The target is a bacterial helix-hairpin-helix domain-containing protein: MAGGHLILFGIPVDINSASLEDLTALSGIGRKKARQIINYRESSGGFKSVEDLEKVSGIGRKTLDKIASYLTI

The starting binder is a nanobody, numbered sequentially: QVQLVESGGGLVQPGGSLRLSCAASGSTSSTAIMGWYRQAPGKQRELVAHILGFGITNYADSVKGRFTISRDNAKNTVYLQMNSLKPEDTAVYYCNEKYRPRDSDGRYDSNLEESWGQGTQVTVSS

Modelled complex:
């Protein structure tokens, strides 16, 4: 599948390399939050764990609980 | 670890229908990715269908329009409704689950876990 739909094939989304489109396929992640994730990983040198997503503005515990099983690093 | 038990396989005539079930037990999650794969003799295991915890589904092109995956979170069970079966659908069907458990501190510092069922045989023959 070209561009942005890995989770539809059951492939976990790598938060350190995922496209905007792959991120927006996640429940509760719109374009704004997806850009914030990308900005954070670029400025911080990457995520060290899925838990670190909570450090991204706009990403709280409820969102993390919904998506943690669809992610990898 | 999750234990997955498939059922509902059997012998059916071309054009017939079967419904596969996959019951999950152990440490399960309603947000898990669940799916069906199949493997025919002498071939590689291939994806049939996936369902995500929030209800998005995906199908292999060869089964679109004929198969439907669904999920009952209350029973921790995923289903594959197979209609208009063809001889080329003959295979062992395997259930798969991927999920990330919380650690003892309630954090997602654990690894993503994957589990497979033992499989159920589907044979489509006249």
């Amino acid at each position: 599948m070209a561009g942005g739909h890995l989770i539809l094939f059951g492939i976990p989304v790598d938060i350190n390399s995922a496209s905007l489109e792959d991120l927006t396929a996640l429940s509760g992640i719109g374009r704004k939050k997806a850009r914030q994730i990308i900005n954070y990983r670029e400025s911080s040198g990457g995520f060290k764990s899925v838990e670190d997503l909570e450090k991204v503005s706009g990403i709280g515990r409820k969102t993390l609980d919904k998506i943690a099983s669809y992610l990898t690093i | 670890q999750v234990q997955l038990v498939e059922s509902g396989g059997g012998l059916v005539q071309p054009g017939g229908s079967l419904r596969l079930s996959c019951a999950a037990s152990g440490s399960t999650s309603s947000t898990a990715i669940m799916g069906w794969y199949r493997q025919a003799p002498g071939k590689q295991r291939e994806l049939v269908a996936h369902i995500l915890g929030f209800g998005i589904t995906n199908y292999a092109d060869s089964v679109k329009g004929r198969f439907t995956i669904s999920r009952d979170n209350a029973k921790n069970t995923v289903y594959l409704q197979m209609n208009s079966l063809k001889p080329e659908d003959t295979a062992v069907y395997y259930c798969n689950e991927k999920y990330r458990p919380r650690d003892s501190d309630g954090r997602y510092d654990s690894n993503l876990e994957e589990s497979w069922g033992q499989g159920t045989q589907v044979t489509v023959s006249s």

All structures and binding changes here are computed predictions, not experimental observations.

## Mutant 1

Is the binder's G106S mutant predicted to lose affinity for the target?

Result: Yes, a great deal, so the starting design remains the current lead. G106 in CDR3 only grazes target R61, and the mutant cannot be placed reliably. That contact explains little; the loop may need glycine's flexibility.

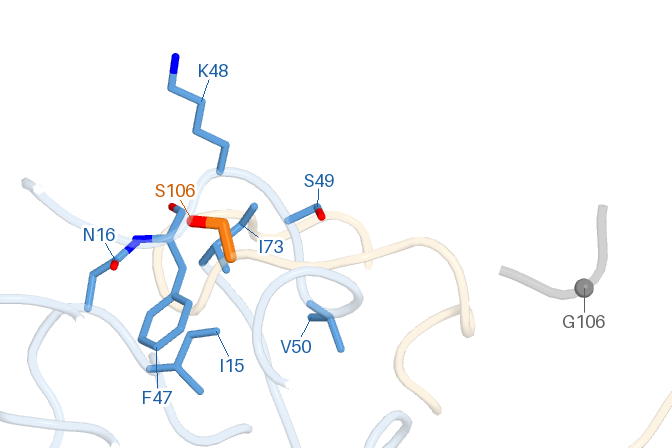
G106S overlaid on the earlier pose near target S49 and V50, with the old side chain gray, the new orange and target residues blue. Throughout, dashed lines are the polar contacts of just the one model drawn; only those that persist from model to model count as bonds in the text.

## Mutant 2

Should I expect N58I+Y108F to boost binding?

Result: No, expect a steep decline. N58 in CDR2 hydrogen-bonds to the target's L8 backbone, and Y108 in CDR3 to target D65. Neither new side chain can make those bonds, and no dependable pose emerges.

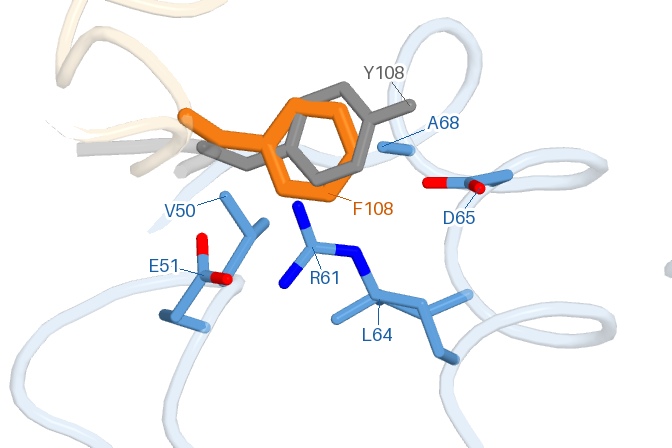
Y108F with target V50, L64, D65 and A68.

## Mutant 3

Is predicted binding better after I56V+R100S, or not?

Result: Not. It's worse. I56 in CDR2 rests against target L8, while R100 in CDR3 hydrogen-bonds to the backbone of target A68 and L71. The shorter replacements probably fall short of these partners, though their placement is uncertain.

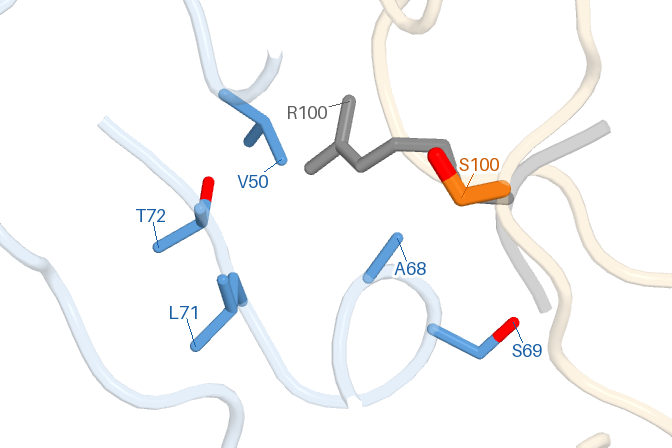
R100S with target A68, S69 and L71.

## Mutant 4

With H50L+R100Y, would you expect a stronger or weaker binder?

Result: Much weaker, with no settled pose. H50 in CDR2 lies against target F9 and hydrogen-bonds to the target's G10 backbone. Leucine has no polar group for this, and tyrosine cannot copy R100's several hydrogen-bond donors.

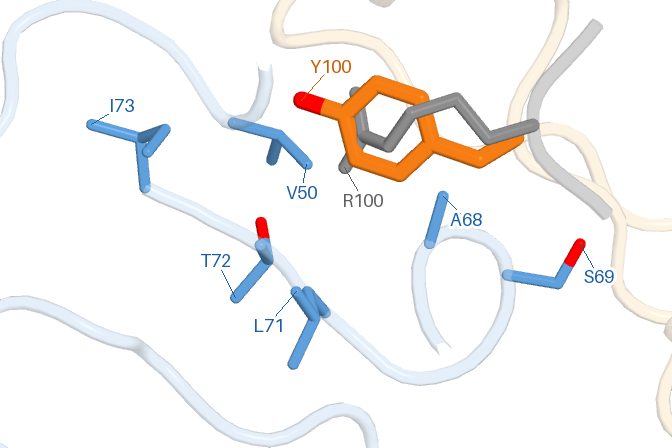
R100Y with target V50, A68 and L71.

## Mutant 5

Does L52T+R100P lose predicted affinity?

Result: Yes, heavily, and the binding mode becomes unclear. L52 in CDR2 sits against target I7 and Y70, where threonine offers less nonpolar surface. Proline removes both R100's charged tip and its backbone NH. Either edit could be responsible.

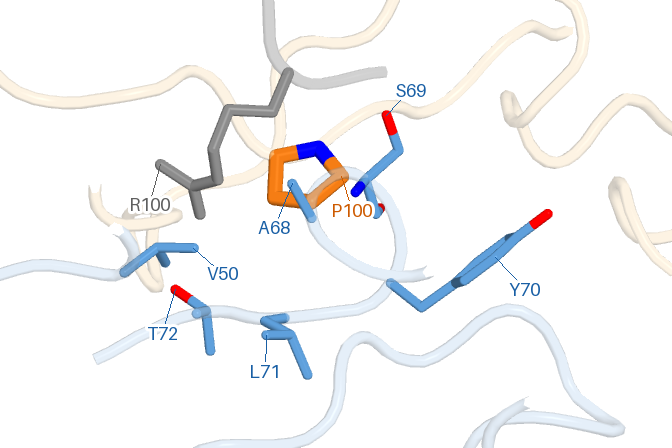
R100P overlaid on the earlier pose near target A68, S69 and L71.

## Mutant 6

Should I expect L52F+G106A to improve binding?

Result: No, expect a large drop, with no trustworthy pose. Phenylalanine may crowd L52's place beside target I7 and Y70. Alanine, like serine before it, might also restrict the turn at G106.

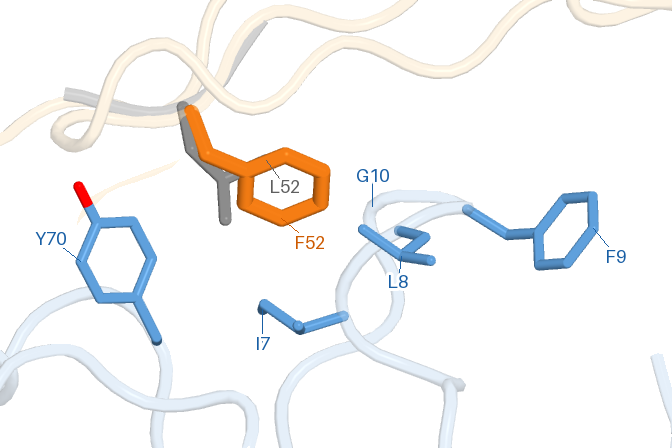
L52F overlaid on the earlier pose near target I7 and Y70.

## Mutant 7

Is modelled binding better after K98F+R100F, or not?

Result: Not. It's far worse. K98 in CDR3 only brushes target G10 and S69, whereas R100 is closely engaged. Two positive charges give way to nonpolar rings, and the mutant finds no clear position.

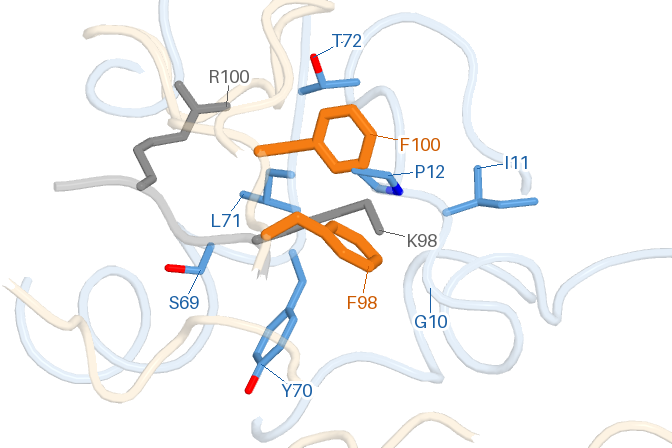
K98F+R100F overlaid on the earlier pose near target G10, S69 and L71.

## Mutant 8

Would Y108V make a stronger or weaker predicted binder?

Result: Much weaker. Y108's ring lies across target V50, L64, D65 and A68, with a hydrogen bond to D65. The new pose is unreliable, but valine probably lacks the reach to cover this patch.

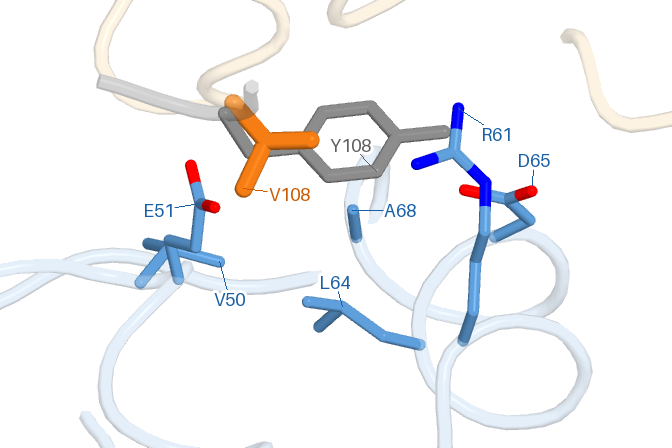
Y108V with target V50, L64, D65 and A68.

## Mutant 9

Is R100F alone predicted to lose affinity?

Result: Yes, severely, leaving no convincing pose. Phenylalanine might imitate arginine's packing against target V50 and A68, but not its side-chain hydrogen bonds to the target backbone. Bulk alone seems insufficient here.

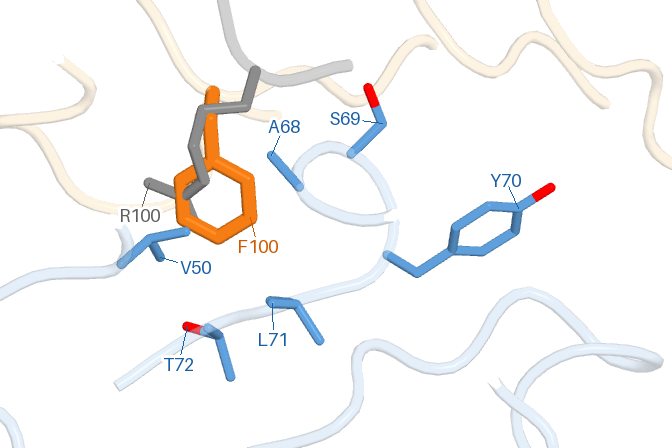
R100F with target V50, A68 and L71.

## Mutant 10

Should I expect T31V+I33W to boost binding?

Result: Yes, a boost is likely, and this CDR1 pair enters the current lead. I33 touched only target Y70, whereas W33 also covers I7, G10, I11 and P12. V31 keeps a backbone bond to Y70 but no longer leans on target K66, and binder H50 stops packing against G10. The broad indole ring plausibly drives the gain, though neither edit is tested alone.

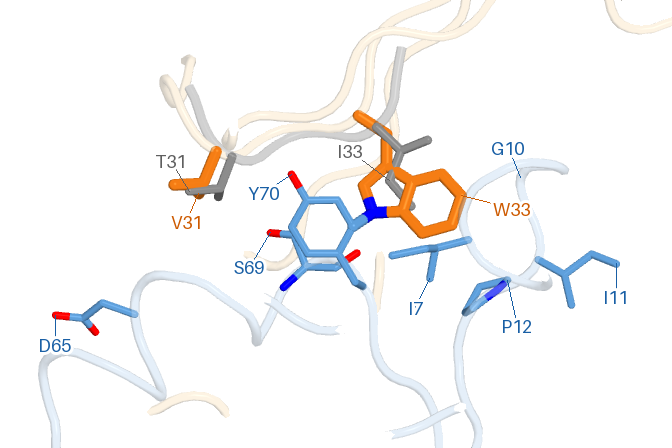
T31V+I33W with target I7, G10, I11, P12 and Y70.

## Mutant 11

Is predicted binding better after R100K+R102S, or not?

Result: Not. It's far worse, and the pose is undetermined. Serine cannot form R102's salt bridge from CDR3 to target D65. Lysine preserves R100's charge but lacks the flat, branched tip suited to bridging two backbone carbonyls.

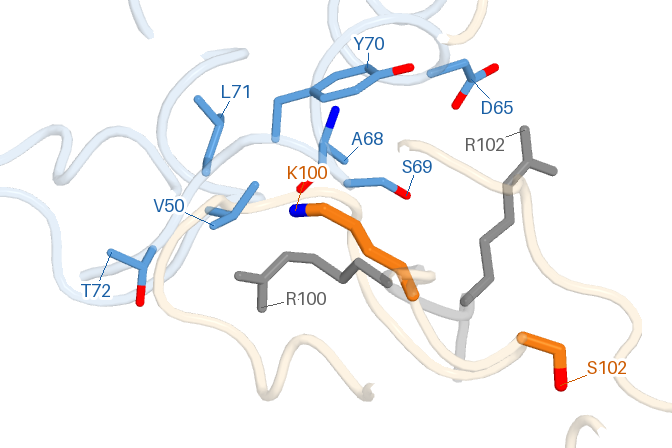
R100K+R102S overlaid on the earlier pose near target D65, A68 and L71.

## Mutant 12

With A32G+F54W, would you expect a stronger or weaker binder?

Result: Stronger, so both edits join the current lead. A32 in CDR1 scarcely met target Y70, but G32 forms a backbone hydrogen bond to it. In CDR2, W54 keeps F54's contacts with target S27 and Y70 and adds I7 and L26. A closer backbone approach and a larger ring may both help.

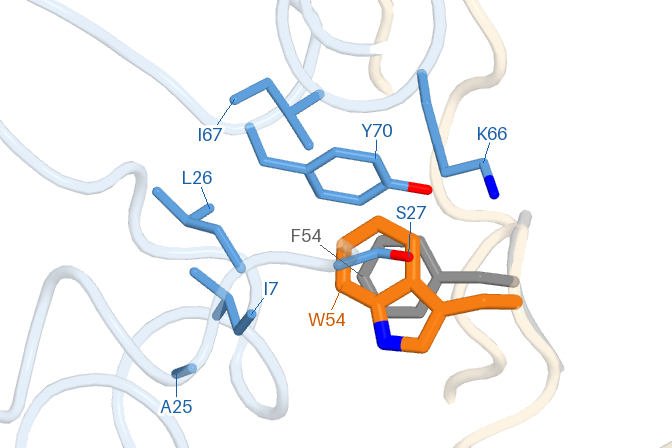
F54W with target I7, L26, S27 and Y70.

## Mutant 13

Does G53T lose predicted affinity?

Result: No, affinity is about preserved, and the current lead stays. T53 in CDR2 keeps glycine's backbone bond to target Y70 and adds a side-chain hydrogen bond. That bond may merely repay the cost of taking the hydroxyl out of water.

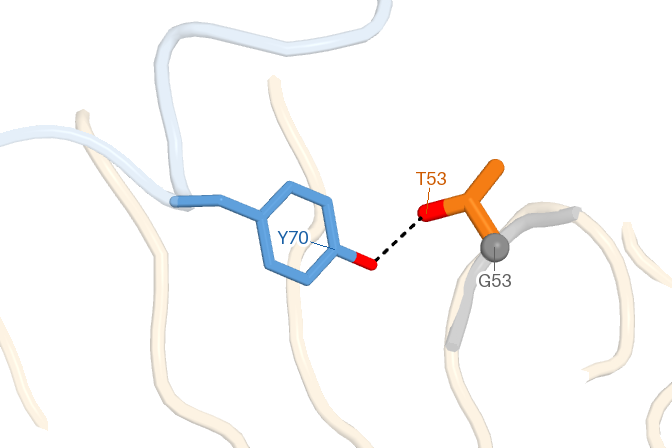
G53T with target Y70.

## Mutant 14

Should I expect G53V to boost binding?

Result: Yes, a boost is likely, and V53 is carried forward. It retains the backbone bond and packs against target Y70, while binder W54 gains contact with target I67. Valine and threonine are similarly shaped, so the advantage appears to be nonpolar contact with the ring.

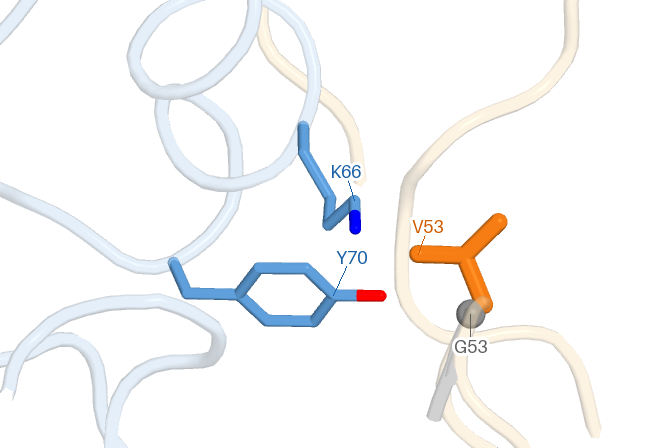
G53V with target K66 and Y70.

## Mutant 15

Is modelled binding better after Y108P, or not?

Result: Not. It's worse. Proline contacts target E51, L64 and A68, but gives up tyrosine's contact with V50 and hydrogen bonds to E51 and D65. Binder D109 also loses its bond to target S49. Binder R107 gains a salt bridge with target E54 but approaches the like-charged R61, and the exchange apparently does not compensate.

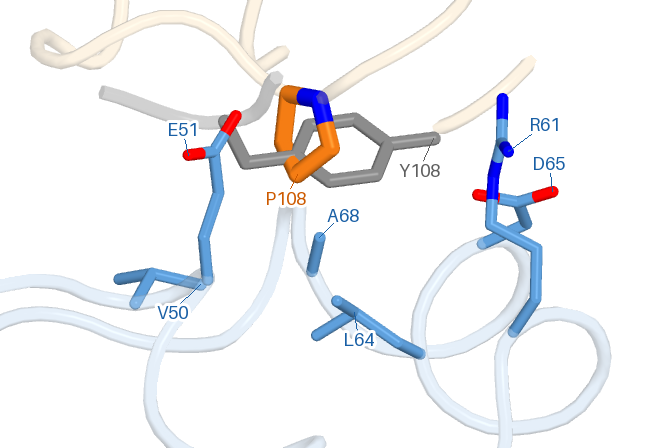
Y108P with target V50, E51, L64 and D65.

## Mutant 16

Would W54L+R102Y make a stronger or weaker predicted binder?

Result: Much weaker. W54 spanned target I7, L26, S27, K66, I67 and Y70, whereas leucine makes no lasting contact. Y102 avoids repulsion from target R61 but trades the salt bridge with D65 for a hydrogen bond. Binder G32, W33 and K98 also lose hydrogen bonds to the target, suggesting wider loosening.

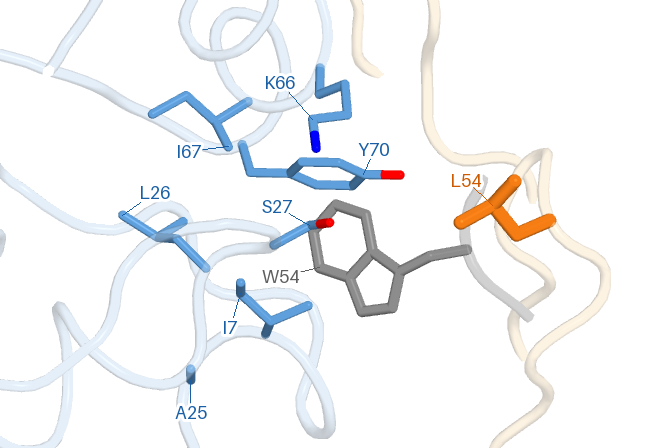
W54L with target I7, L26, S27, I67 and Y70.

## Mutant 17

Is Y108S+L112F predicted to lose affinity?

Result: Yes, sharply. S108 leaves tyrosine's patch and only skims target T72. F112 in CDR3 keeps L112's contact with target P12 but swaps S69 for Y70 and L71. Binder R102 gains a salt bridge with target E51, while R107 and D109 lose contacts. The loop seems to shift without its tyrosine anchor, though F112 may contribute.

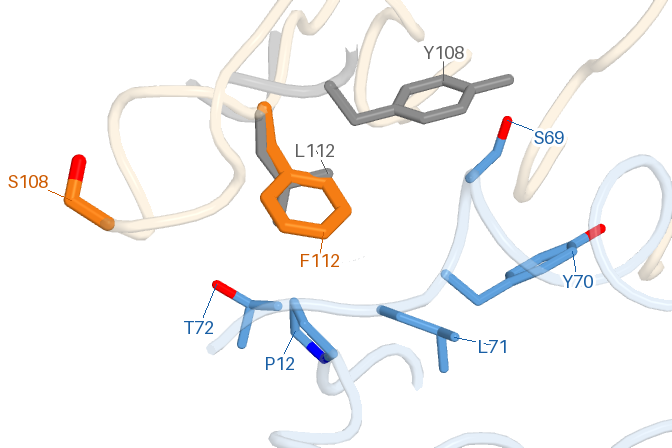
Y108S+L112F, with the old binder overlaid on the new pose, near target P12, Y70 and T72.

## Mutant 18

Should I expect T57K to improve binding?

Result: No, expect little change, and the edit is not kept. Both threonine and lysine at this CDR2 position are at the fringe of target L8, so the new charge apparently finds no partner.

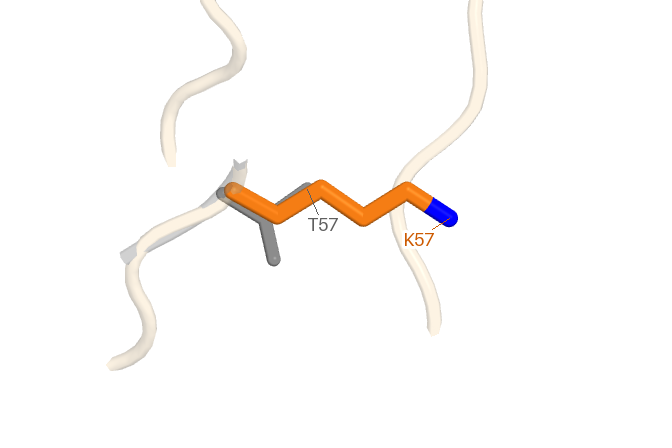
T57K, with no target residue close enough to draw.

## Mutant 19

Is predicted binding better after G32D+R100L, or not?

Result: Not. It's far worse, with no credible pose. Aspartate adds bulk and charge where G32's backbone meets target Y70. Leucine cannot supply R100's side-chain hydrogen bonds, so either edit may be costly.

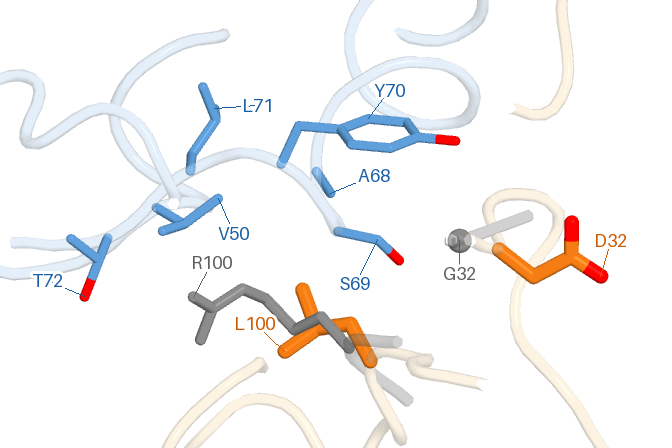
G32D+R100L overlaid on the earlier pose near target A68, Y70 and L71.

## What the target wants

The best design is mutant 14, carrying T31V+A32G+I33W+G53V+F54W. It is predicted to bind far better than the start, with moderate confidence in its interface.

Its sequence is: QVQLVESGGGLVQPGGSLRLSCAASGSTSSVGWMGWYRQAPGKQRELVAHILVWGITNYADSVKGRFTISRDNAKNTVYLQMNSLKPEDTAVYYCNEKYRPRDSDGRYDSNLEESWGQGTQVTVSS

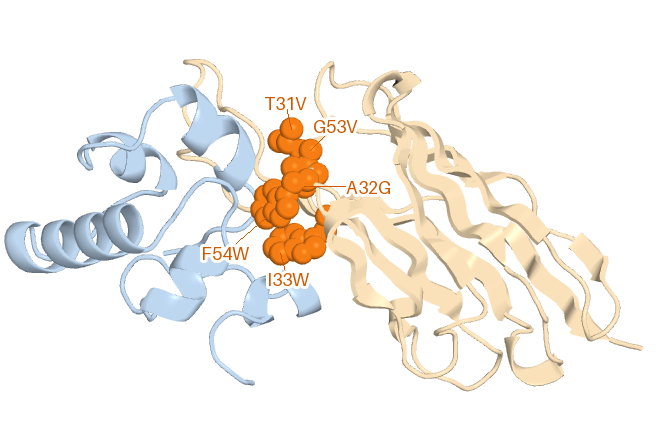
The final complex, with the target pale blue, the binder pale orange and the changed side chains as orange spheres.

The predictions favor broad nonpolar contact around target I7 and Y70, supplied by binder W33, L52, V53 and W54. The large rings at 33 and 54 each arrive alongside another edit, while valine at 53 helps by itself. Glycine at 32 seems to let the binder's backbone reach Y70.

They also favor preserving CDR3. Arginine at 100 bonds to the backbone of target A68 and L71, and tyrosine at 108 combines packing on a target helix with a bond to D65. Every mutant replacing either is predicted to bind worse, including single edits. Glycine at 106 is worth keeping despite its light contact. With less direct evidence, so are the charged R102 and R107 facing target D65 and E51, and the polar H50 and N58 along the target backbone near L8.

The predictions argue against shrinking the aromatic anchors, trading backbone-binding polar groups for nonpolar ones, or adding a side chain at 106. An extra hydroxyl at 53 or charge at 57 brings no expected benefit.